# A nanobody at the helical face of a DUF721 protein

The target is a DUF721 domain-containing protein from candidate-phyla bacteria: MRKMKSFQELARKTLSQKFQGDRMLGSLALKVVKAFLGIKKKADHLVGEEEITGYLRFQTLFLKTSDQNYKIILFREKQKLLAAINEQFQALGYPQRVEDLRFK

The starting binder is a nanobody: QVQLVESGGGLVQPGGSLRLSCAASRSIAGMVVVGWYRQAPGKERESVASHFTAFDPDYADSVKGRFTISRDNAKNTVYLQMNSLKPEDTAVYYCTTYDIIEFKKSWGQGTQVTVSS

Computed backbone of the complex, before any changes:
């Protein structure tokens, strides 16, 4: 039998979901970038956390990597990568969009 | 877990054509990469075609100009149109997808393509 959650649990879950939602969208965008890099390197798996990290702030995905080849490839393909990210956001029902990719 | 089922394989004469289909158990709109691999007896599995959304498809040199990957998101189906088939195209063909939410590559069970006179 399903039990009804308390108002406090529902309120906490709602706030957590909004916070996790912003972090989740940044993680999703970064995963699109990682998948792209994995394909370009012909790797069997996605590029790992130690190779590139990032976060979404407002409408900009900030990326950090020490790999200069990644910076060159990602800068060259920026517009197509933004399109790919936003197509995934749209396909999954998210209204948010990423407008820019920048390196820290 | 997404399930992938390939179909459309068979026996065909050199110079012939086949269209492979890959039906997905759920929406492929969230699959950032779709692709086809093949494995001939005694050989390693090799990428044949792949499509990263928003980019042009990539093809193995051996099939470029003869094979075309496409997808129909409304039907949750990925296709491989194979034209001008050669005996060296004989292999088991596998459909793959990559779901960025699950961060995992999925494979079908494969469909046999045999090109011989």
């Amino acid at each position: 039998m399903r039990k009804m959650k308390s108002f406090q649990e529902l309120a906490r879950k709602t706030l957590s979901q909004k916070f996790q939602g912003d972090r989740m969208l940044g993680s999703l965008a970064l995963k699109v970038v990682k998948a792209f890099l994995g394909i370009k390197k012909k790797a069997d798996h996605l590029v790992g956390e130690e190779e590139i990290t990032g976060y979404l702030r407002f409408q900009t995905l900030f990326l950090k990597t020490s790999d200069q080849n990644y910076k060159i490839i990602l800068f060259r393909e920026k517009q197509k990568l933004l399109a790919a990210i936003n197509e995934q956001f749209q396909a999954l029902g998210y209204p948010q969009r990423v407008e820019d990719l920048r390196f820290k | 877990q997404v399930q992938l089922v390939e179909s459309g394989g068979g026996l065909v004469q050199p110079g012939g054509s086949l269209r492979l289909s890959c039906a997905a158990s759920r929406s492929i709109a969230g699959m950032v990469v779709v692709g086809w691999y093949r494995q001939a007896p005694g050989k390693e599995r090799e990428s044949v075609a792949s499509h990263f959304t928003a980019f042009d498809p990539d093809y193995a040199d051996s099939v470029k100009g003869r094979f075309t990957i496409s997808r129909d998101n409304a039907k949750n189906t990925v296709y491989l149109q194979m034209n001008s088939l050669k005996p060296e195209d004989t292999a088991v063909y596998y459909c793959t997808t990559y779901d960025i939410i699950e961060f995992k590559k999925s494979w079908g069970q494969g469909t046999q393509v045999t090109v011989s006179s």

The site lies mainly on two helical stretches of the target, L28 to K40 and E77 to L92, together with a loop running through L46. Nonpolar side chains such as V32, F36, I39 and L81 sit there among lysines and glutamates. All three of the binder's variable loops, CDR1, CDR2 and CDR3, reach this surface. Residues are numbered sequentially along each chain, without an antibody numbering scheme.

Every structure and every change in binding described here comes from a computer prediction, and none is measured. Each round makes one substitution in the working design, the best so far, and is judged against it.

## CDR1 and the helix around A91

Round 1 makes G30V in CDR1, where the glycine only grazes the target's Q88, A91 and L92. The predicted effect is positive, and V30 enters the working design. The valine rests against A91 and L92, probably covering nonpolar surface that glycine, with no side chain, leaves open.

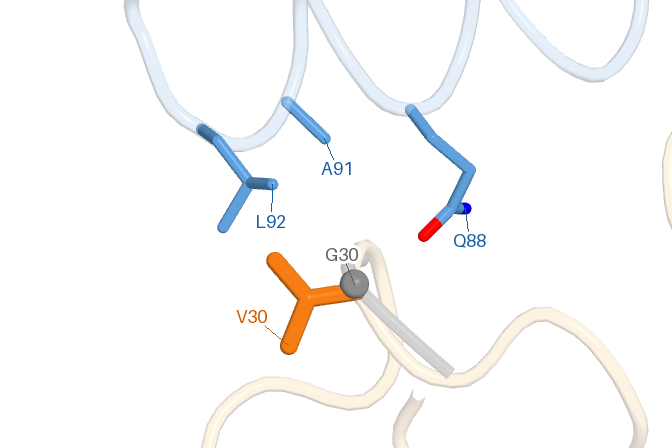
G30V beside target Q88, A91 and L92, with the old residue in gray, the new one in orange and the target's residues in blue. Throughout, dashed lines are the polar contacts of just the one model drawn; the description keeps to bonds found in a majority of the models.

## CDR2 and CDR3 beside the target's lysines

Round 2 tries D56F at a CDR2 aspartate that lies just within reach of target K80. This variant is expected to be a much weaker binder and is dropped. The new ring does lie against K80, and binder D58 reaches I39, but the loop's other contacts are rearranged. Binder F55 leaves F36 for A83 and A84, which binder A54 gives up. Disturbing the loop seems to cost more than the added packing returns.

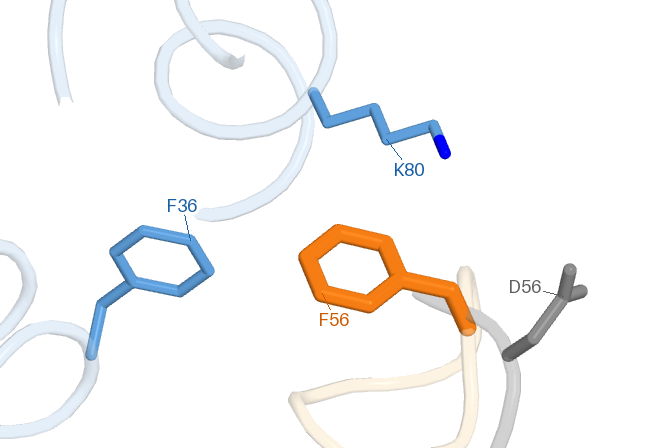
D56F shown with target F36 and K80.

In round 3, F103L replaces a CDR3 phenylalanine that sits against target K31. Predicted binding is essentially unchanged, so F103 stays. Leucine keeps the K31 contact, although binder I100 loses touch with the target's K31 and V32. An aromatic ring appears unnecessary here.

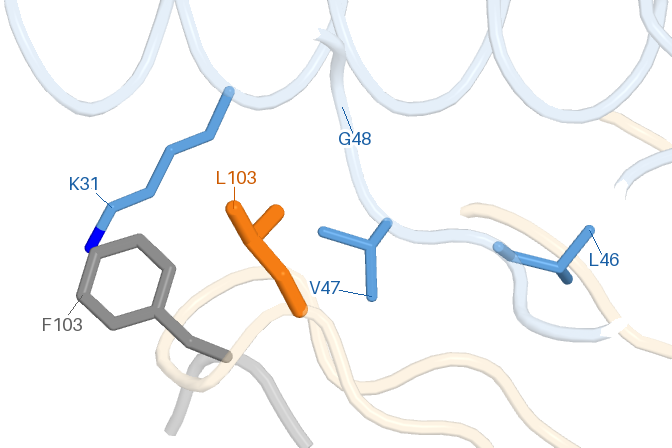
F103L shown with target K31, L46, V47 and G48.

## CDR2 between the two helical stretches

Binder F55 bridges the two stretches, touching target F36, E77, K80 and L81. Round 4 adds a hydroxyl to its ring with F55Y. The predicted effect is negative, and the tyrosine is rejected. It holds F36 and K80 and forms a hydrogen bond to E77, but no longer meets L81. The bond may not repay the cost of taking a hydroxyl out of water and altering the ring's fit.

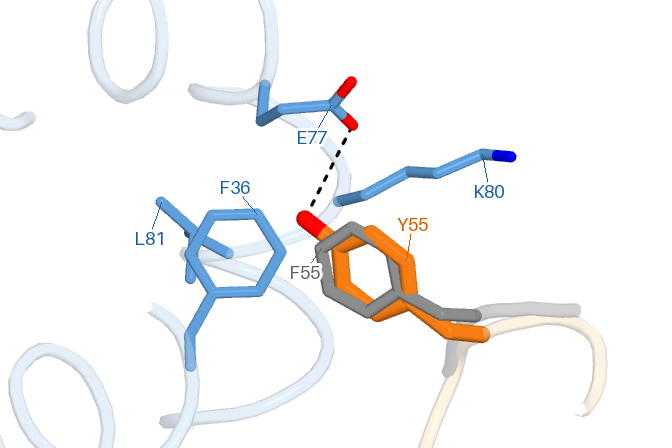
F55Y shown with target F36, E77, K80 and L81.

Round 5, F55V, puts a small branched side chain among the same target residues. The variant is expected to be a weaker binder and is set aside. Valine touches only K80, apparently being too short to span the gap. Binder F52 picks up L81, without making good the loss.

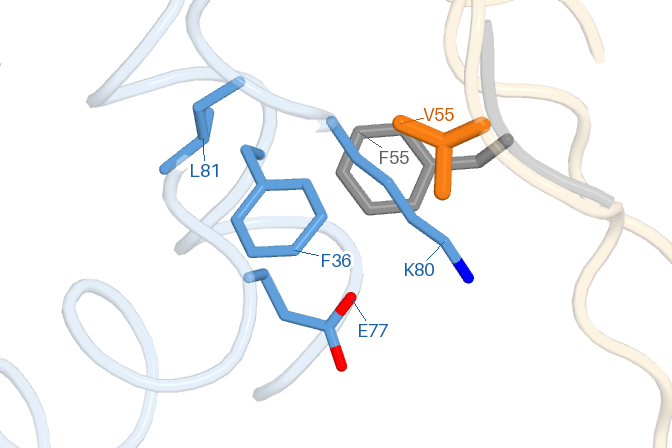
F55V shown with target F36, E77, K80 and L81.

Next door, binder A54 lies against the target's A83 and A84, and round 6 enlarges it with A54Y. The predicted effect is negative, so the alanine remains. Tyrosine touches the same residues and gains no partner, leaving the contacts with no clear explanation. Possibly a large ring fits awkwardly where the loop runs close to the helix.

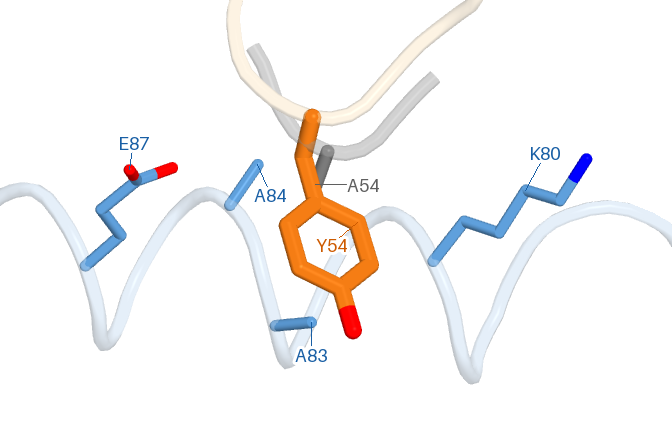
A54Y shown with target K80, A83, A84 and E87.

Round 7 introduces a positive charge with F55R, in place of the ring that meets target F36, E77, K80 and L81. The predicted effect is strongly negative, and the substitution is discarded. Arginine touches only K80 and forms no salt bridge, while binder A54 comes away from A83 and A84. In this model, the likely trouble is lost packing along the loop with no charge pairing to offset it.

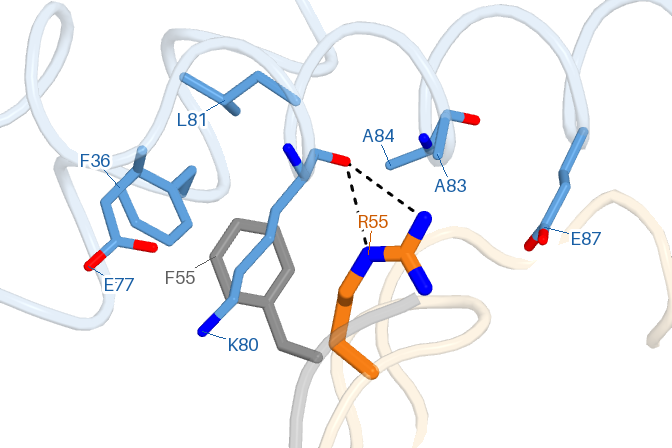
F55R shown with target F36, E77, K80, L81, A83, A84 and E87.

With F55L, round 8 exchanges that same bridging ring for an aliphatic side chain. This design is expected to be a weaker binder, and F55 is retained. Leucine reaches target F36 and K80 but misses E77 and L81, suggesting that it fills the space less completely.

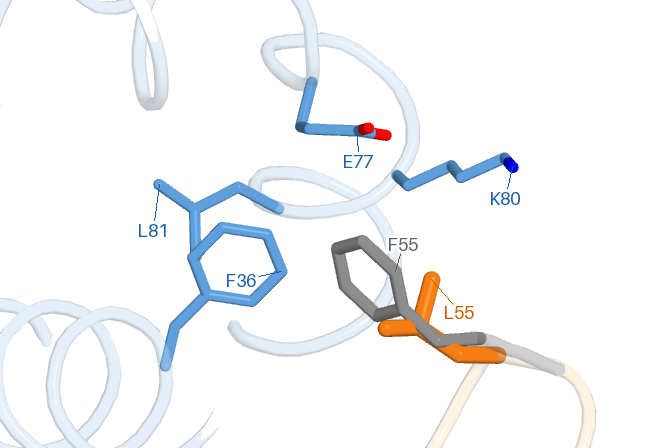
F55L shown with target F36, E77, K80 and L81.

Round 9 makes F52I, at a CDR2 residue that spreads across the target's V32, A35, F36, I39 and A84. The predicted effect is negative, and the working design is left alone. Isoleucine keeps only F36 and I39, and binder Y98 also loses A35. A shorter side chain that branches near the backbone probably lacks the reach for this broad patch.

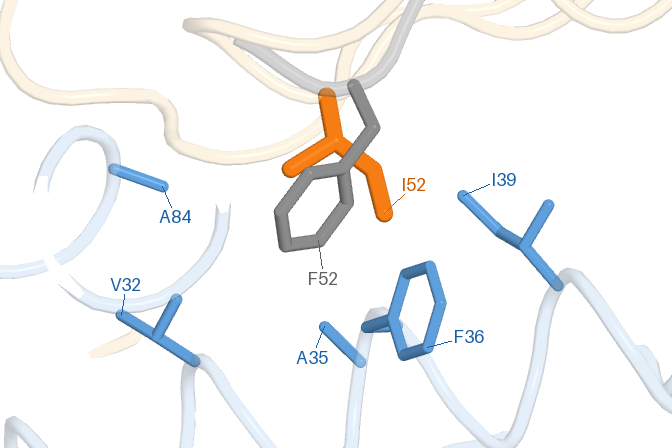
F52I shown with target V32, A35, F36, I39 and A84.

Round 10, F55H, offers target F36, E77, K80 and L81 a smaller, polar ring in place of phenylalanine. A weaker binder is expected, so histidine is not adopted. It keeps F36 and K80 but loses E77 and L81, while the backbone of binder A54 gains a hydrogen bond to E87. Histidine seems a poorer match for the nonpolar part of this site.

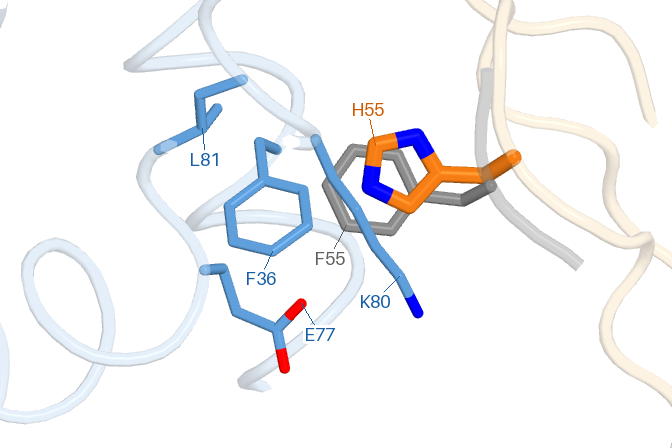
F55H shown with target F36, E77, K80 and L81.

In round 11, F55N replaces the ring between target F36 and L81 with a short amide. The predicted effect is negative, and F55 stays. Asparagine finds no lasting partner, and binder I100 loses the target's V32. New contacts appear elsewhere: a salt bridge from binder R45 to D44, a backbone hydrogen bond from A54 to E87, and packing of D56 against K80. They apparently fall short of replacing the ring.

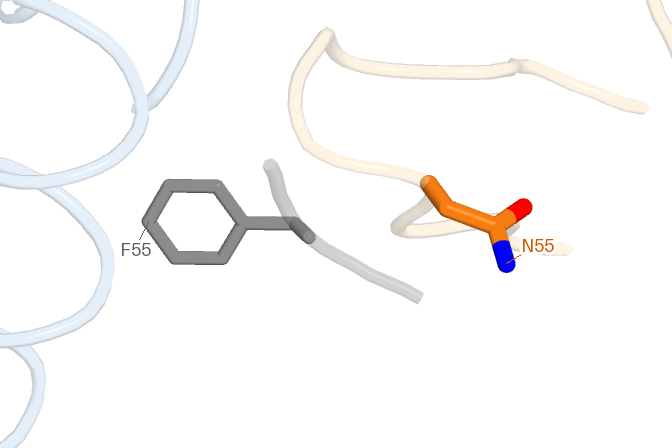
F55N with the old binder laid onto the new pose, where no target residue is close enough to be drawn.

Round 12 tests F55I, again removing the ring that lies against target F36, E77, K80 and L81. The variant is expected to be a weaker binder and is not kept. Like valine, isoleucine touches only K80, which suggests that shape matters here as well as hydrophobicity.

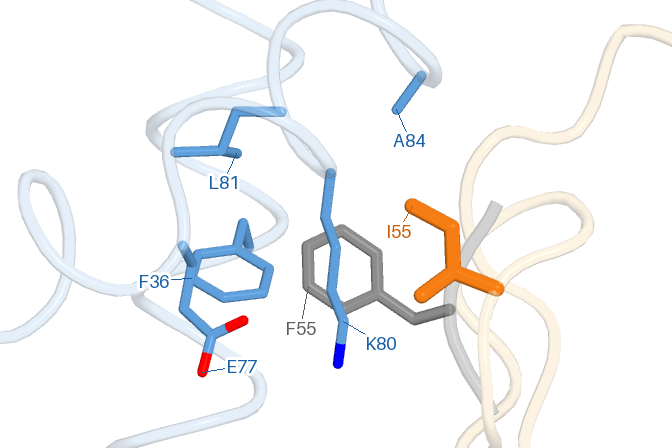
F55I shown with target F36, E77, K80, L81 and A84.

## CDR3 and CDR1 near L92

Round 13 makes I101R in CDR3, where the isoleucine leans on target L92. The predicted effect is positive, and R101 joins V30 in the working design. Arginine still touches L92, while binder I100 loses Q88 and binder F103 loses K31, so the contacts do not account for the gain. One possibility is that arginine's carbon chain supplies the packing while its charged tip stays in water.

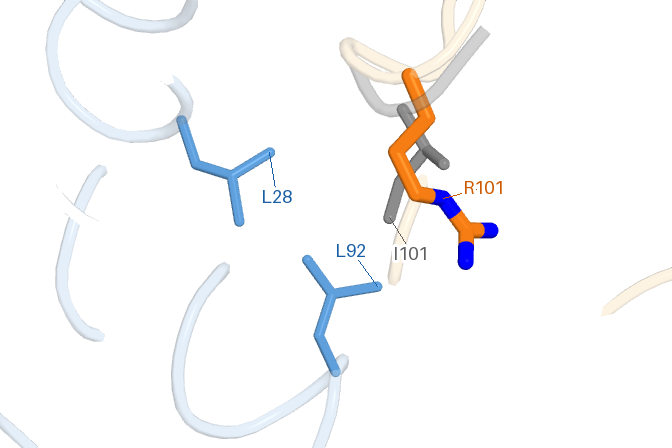
I101R shown with target L28 and L92.

Binder A29, in CDR1, makes a backbone hydrogen bond to target Q88, and round 14 changes it with A29S. The predicted effect is neutral, and the alanine stays. Serine has no persistent contact with the target. Farther away, binder R45 and D58 form salt bridges to D44 and K42, and binder S50 meets I39, so losses and gains may roughly cancel.

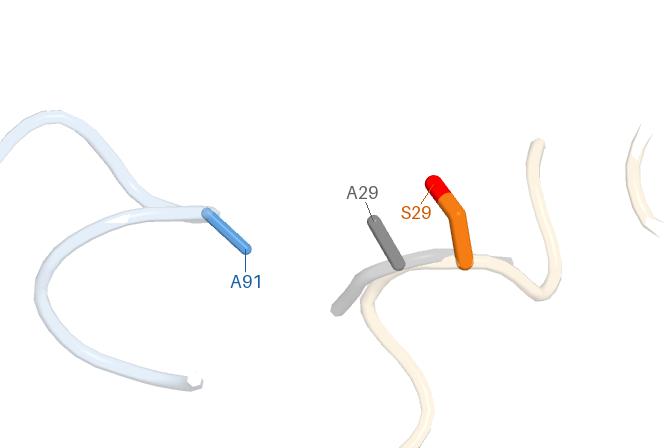
A29S shown with target A91.

## CDR2 from E87 across to K42

Round 15 applies F55R to the working design that now carries R101, with the phenylalanine still touching target F36, E77, K80 and L81. Predicted binding stays about level, and the substitution is not taken up. Here arginine forms a salt bridge with E87, which it lacks in round 7. Binder T53 loses its hydrogen bond to E87, A54 loses A83 and F52 loses A35. Meanwhile binder R45 pairs with D44, S50 meets I39 and the V30 backbone bonds to Q88. These new interactions may offset the missing ring, and the contrast with round 7 shows how an outcome can depend on the rest of the design.

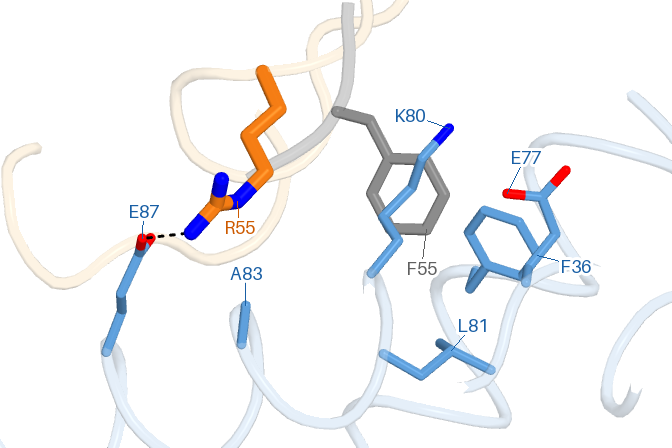
F55R shown with target F36, E77, K80, L81, A83 and E87.

Round 16 brings in F52M, where the ring covers the target's V32, A35, F36 and I39. The result is expected to be a stronger binder, and M52 is carried forward. Methionine keeps V32, F36 and I39, though not A35. Binder S50 and D58 now both meet I39, and D58 forms a salt bridge to K42. Being long and unbranched, methionine probably retains reach that isoleucine lacks, while its flexibility lets neighboring residues settle against the target.

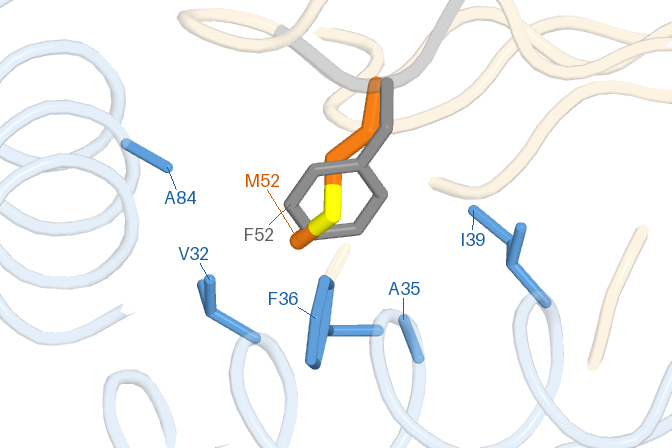
F52M shown with target V32, A35, F36, I39 and A84.

Round 17 makes F55L with M52 and R101 in place, once more altering the contact with target F36, E77, K80 and L81. The predicted effect is negligible, so the working design keeps F55. Leucine touches F36 and K80, as in round 8. This time binder M52 extends to A35 and A84, while T53 loses A84 and its hydrogen bond to E87. The adaptable methionine may help compensate, although R101 also distinguishes this design from that of round 8.

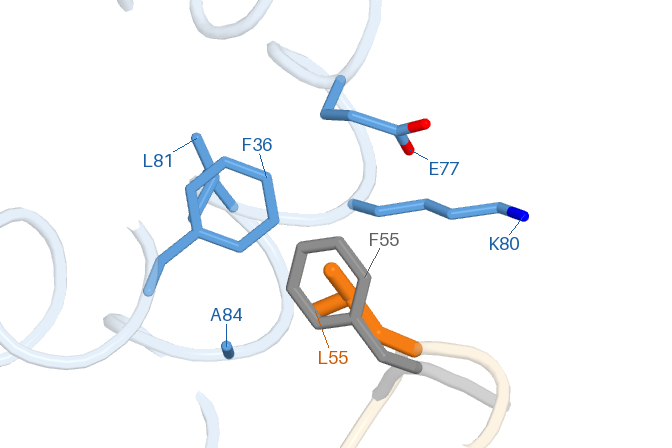
F55L shown with target F36, E77, K80, L81 and A84.

Round 18 tries D58Y at a CDR2 aspartate that touches target I39 and forms salt bridges with K40 and K42. Binding is expected to be about the same, and D58 is kept. Tyrosine gives up the salt bridges but lies against I39 and K42, apparently trading charge pairing for packing of similar worth.

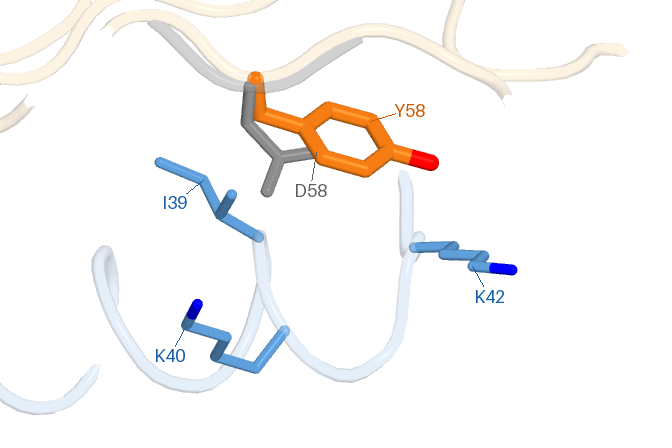
D58Y shown with target I39, K40 and K42.

## The whole interface

The best design overall carries G30V/F52M/I101R. It is expected to be a much stronger binder than the starting nanobody, and its interface is modelled with confidence.

Its sequence is: QVQLVESGGGLVQPGGSLRLSCAASRSIAVMVVVGWYRQAPGKERESVASHMTAFDPDYADSVKGRFTISRDNAKNTVYLQMNSLKPEDTAVYYCTTYDIREFKKSWGQGTQVTVSS

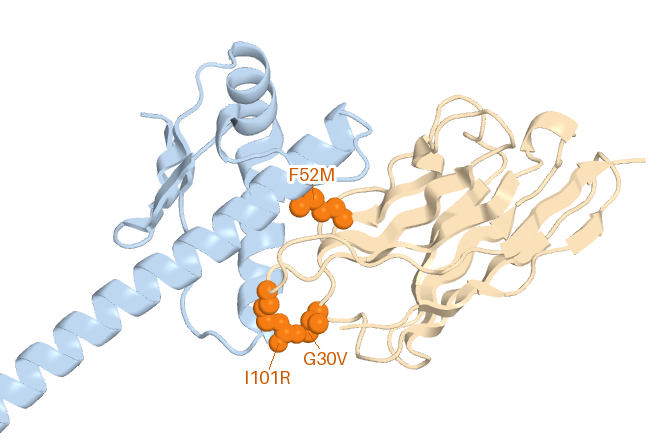
The whole final complex, with the target in pale blue, the binder in pale orange and the side chains that differ from the start as orange spheres.

The predictions favor a nonpolar core supplied by CDR2. At binder position 52, a long, flexible side chain suits the target's V32, F36 and I39: methionine improves on phenylalanine, whereas isoleucine falls short. At position 55, phenylalanine is the only residue tried that spans F36, E77, K80 and L81. Nothing tested there surpasses it, and arginine and leucine draw level only in later working designs. The neighboring positions favor the small A54 and D56 over the aromatic replacements tried.

Around that core, the models favor a compact nonpolar side chain at binder position 30, against A91 and L92, and arginine over isoleucine at 101. Binder I100 lies across the target's L28, K31, V32, Q88 and L92, and Y98 covers K31, A35 and L46, though neither is varied here. Polar contacts complete the interface, with binder T53 bonding to E87, D58 pairing with K40 and K42, and framework R45 pairing with D44. Positions 29, 58 and 103 tolerate the alternatives tried.

The predictions argue against added bulk at binder positions 54 and 56, side chains that branch next to the backbone at 52 and 55, and any new contact that comes at the price of pulling CDR2 off F36, A83 and A84.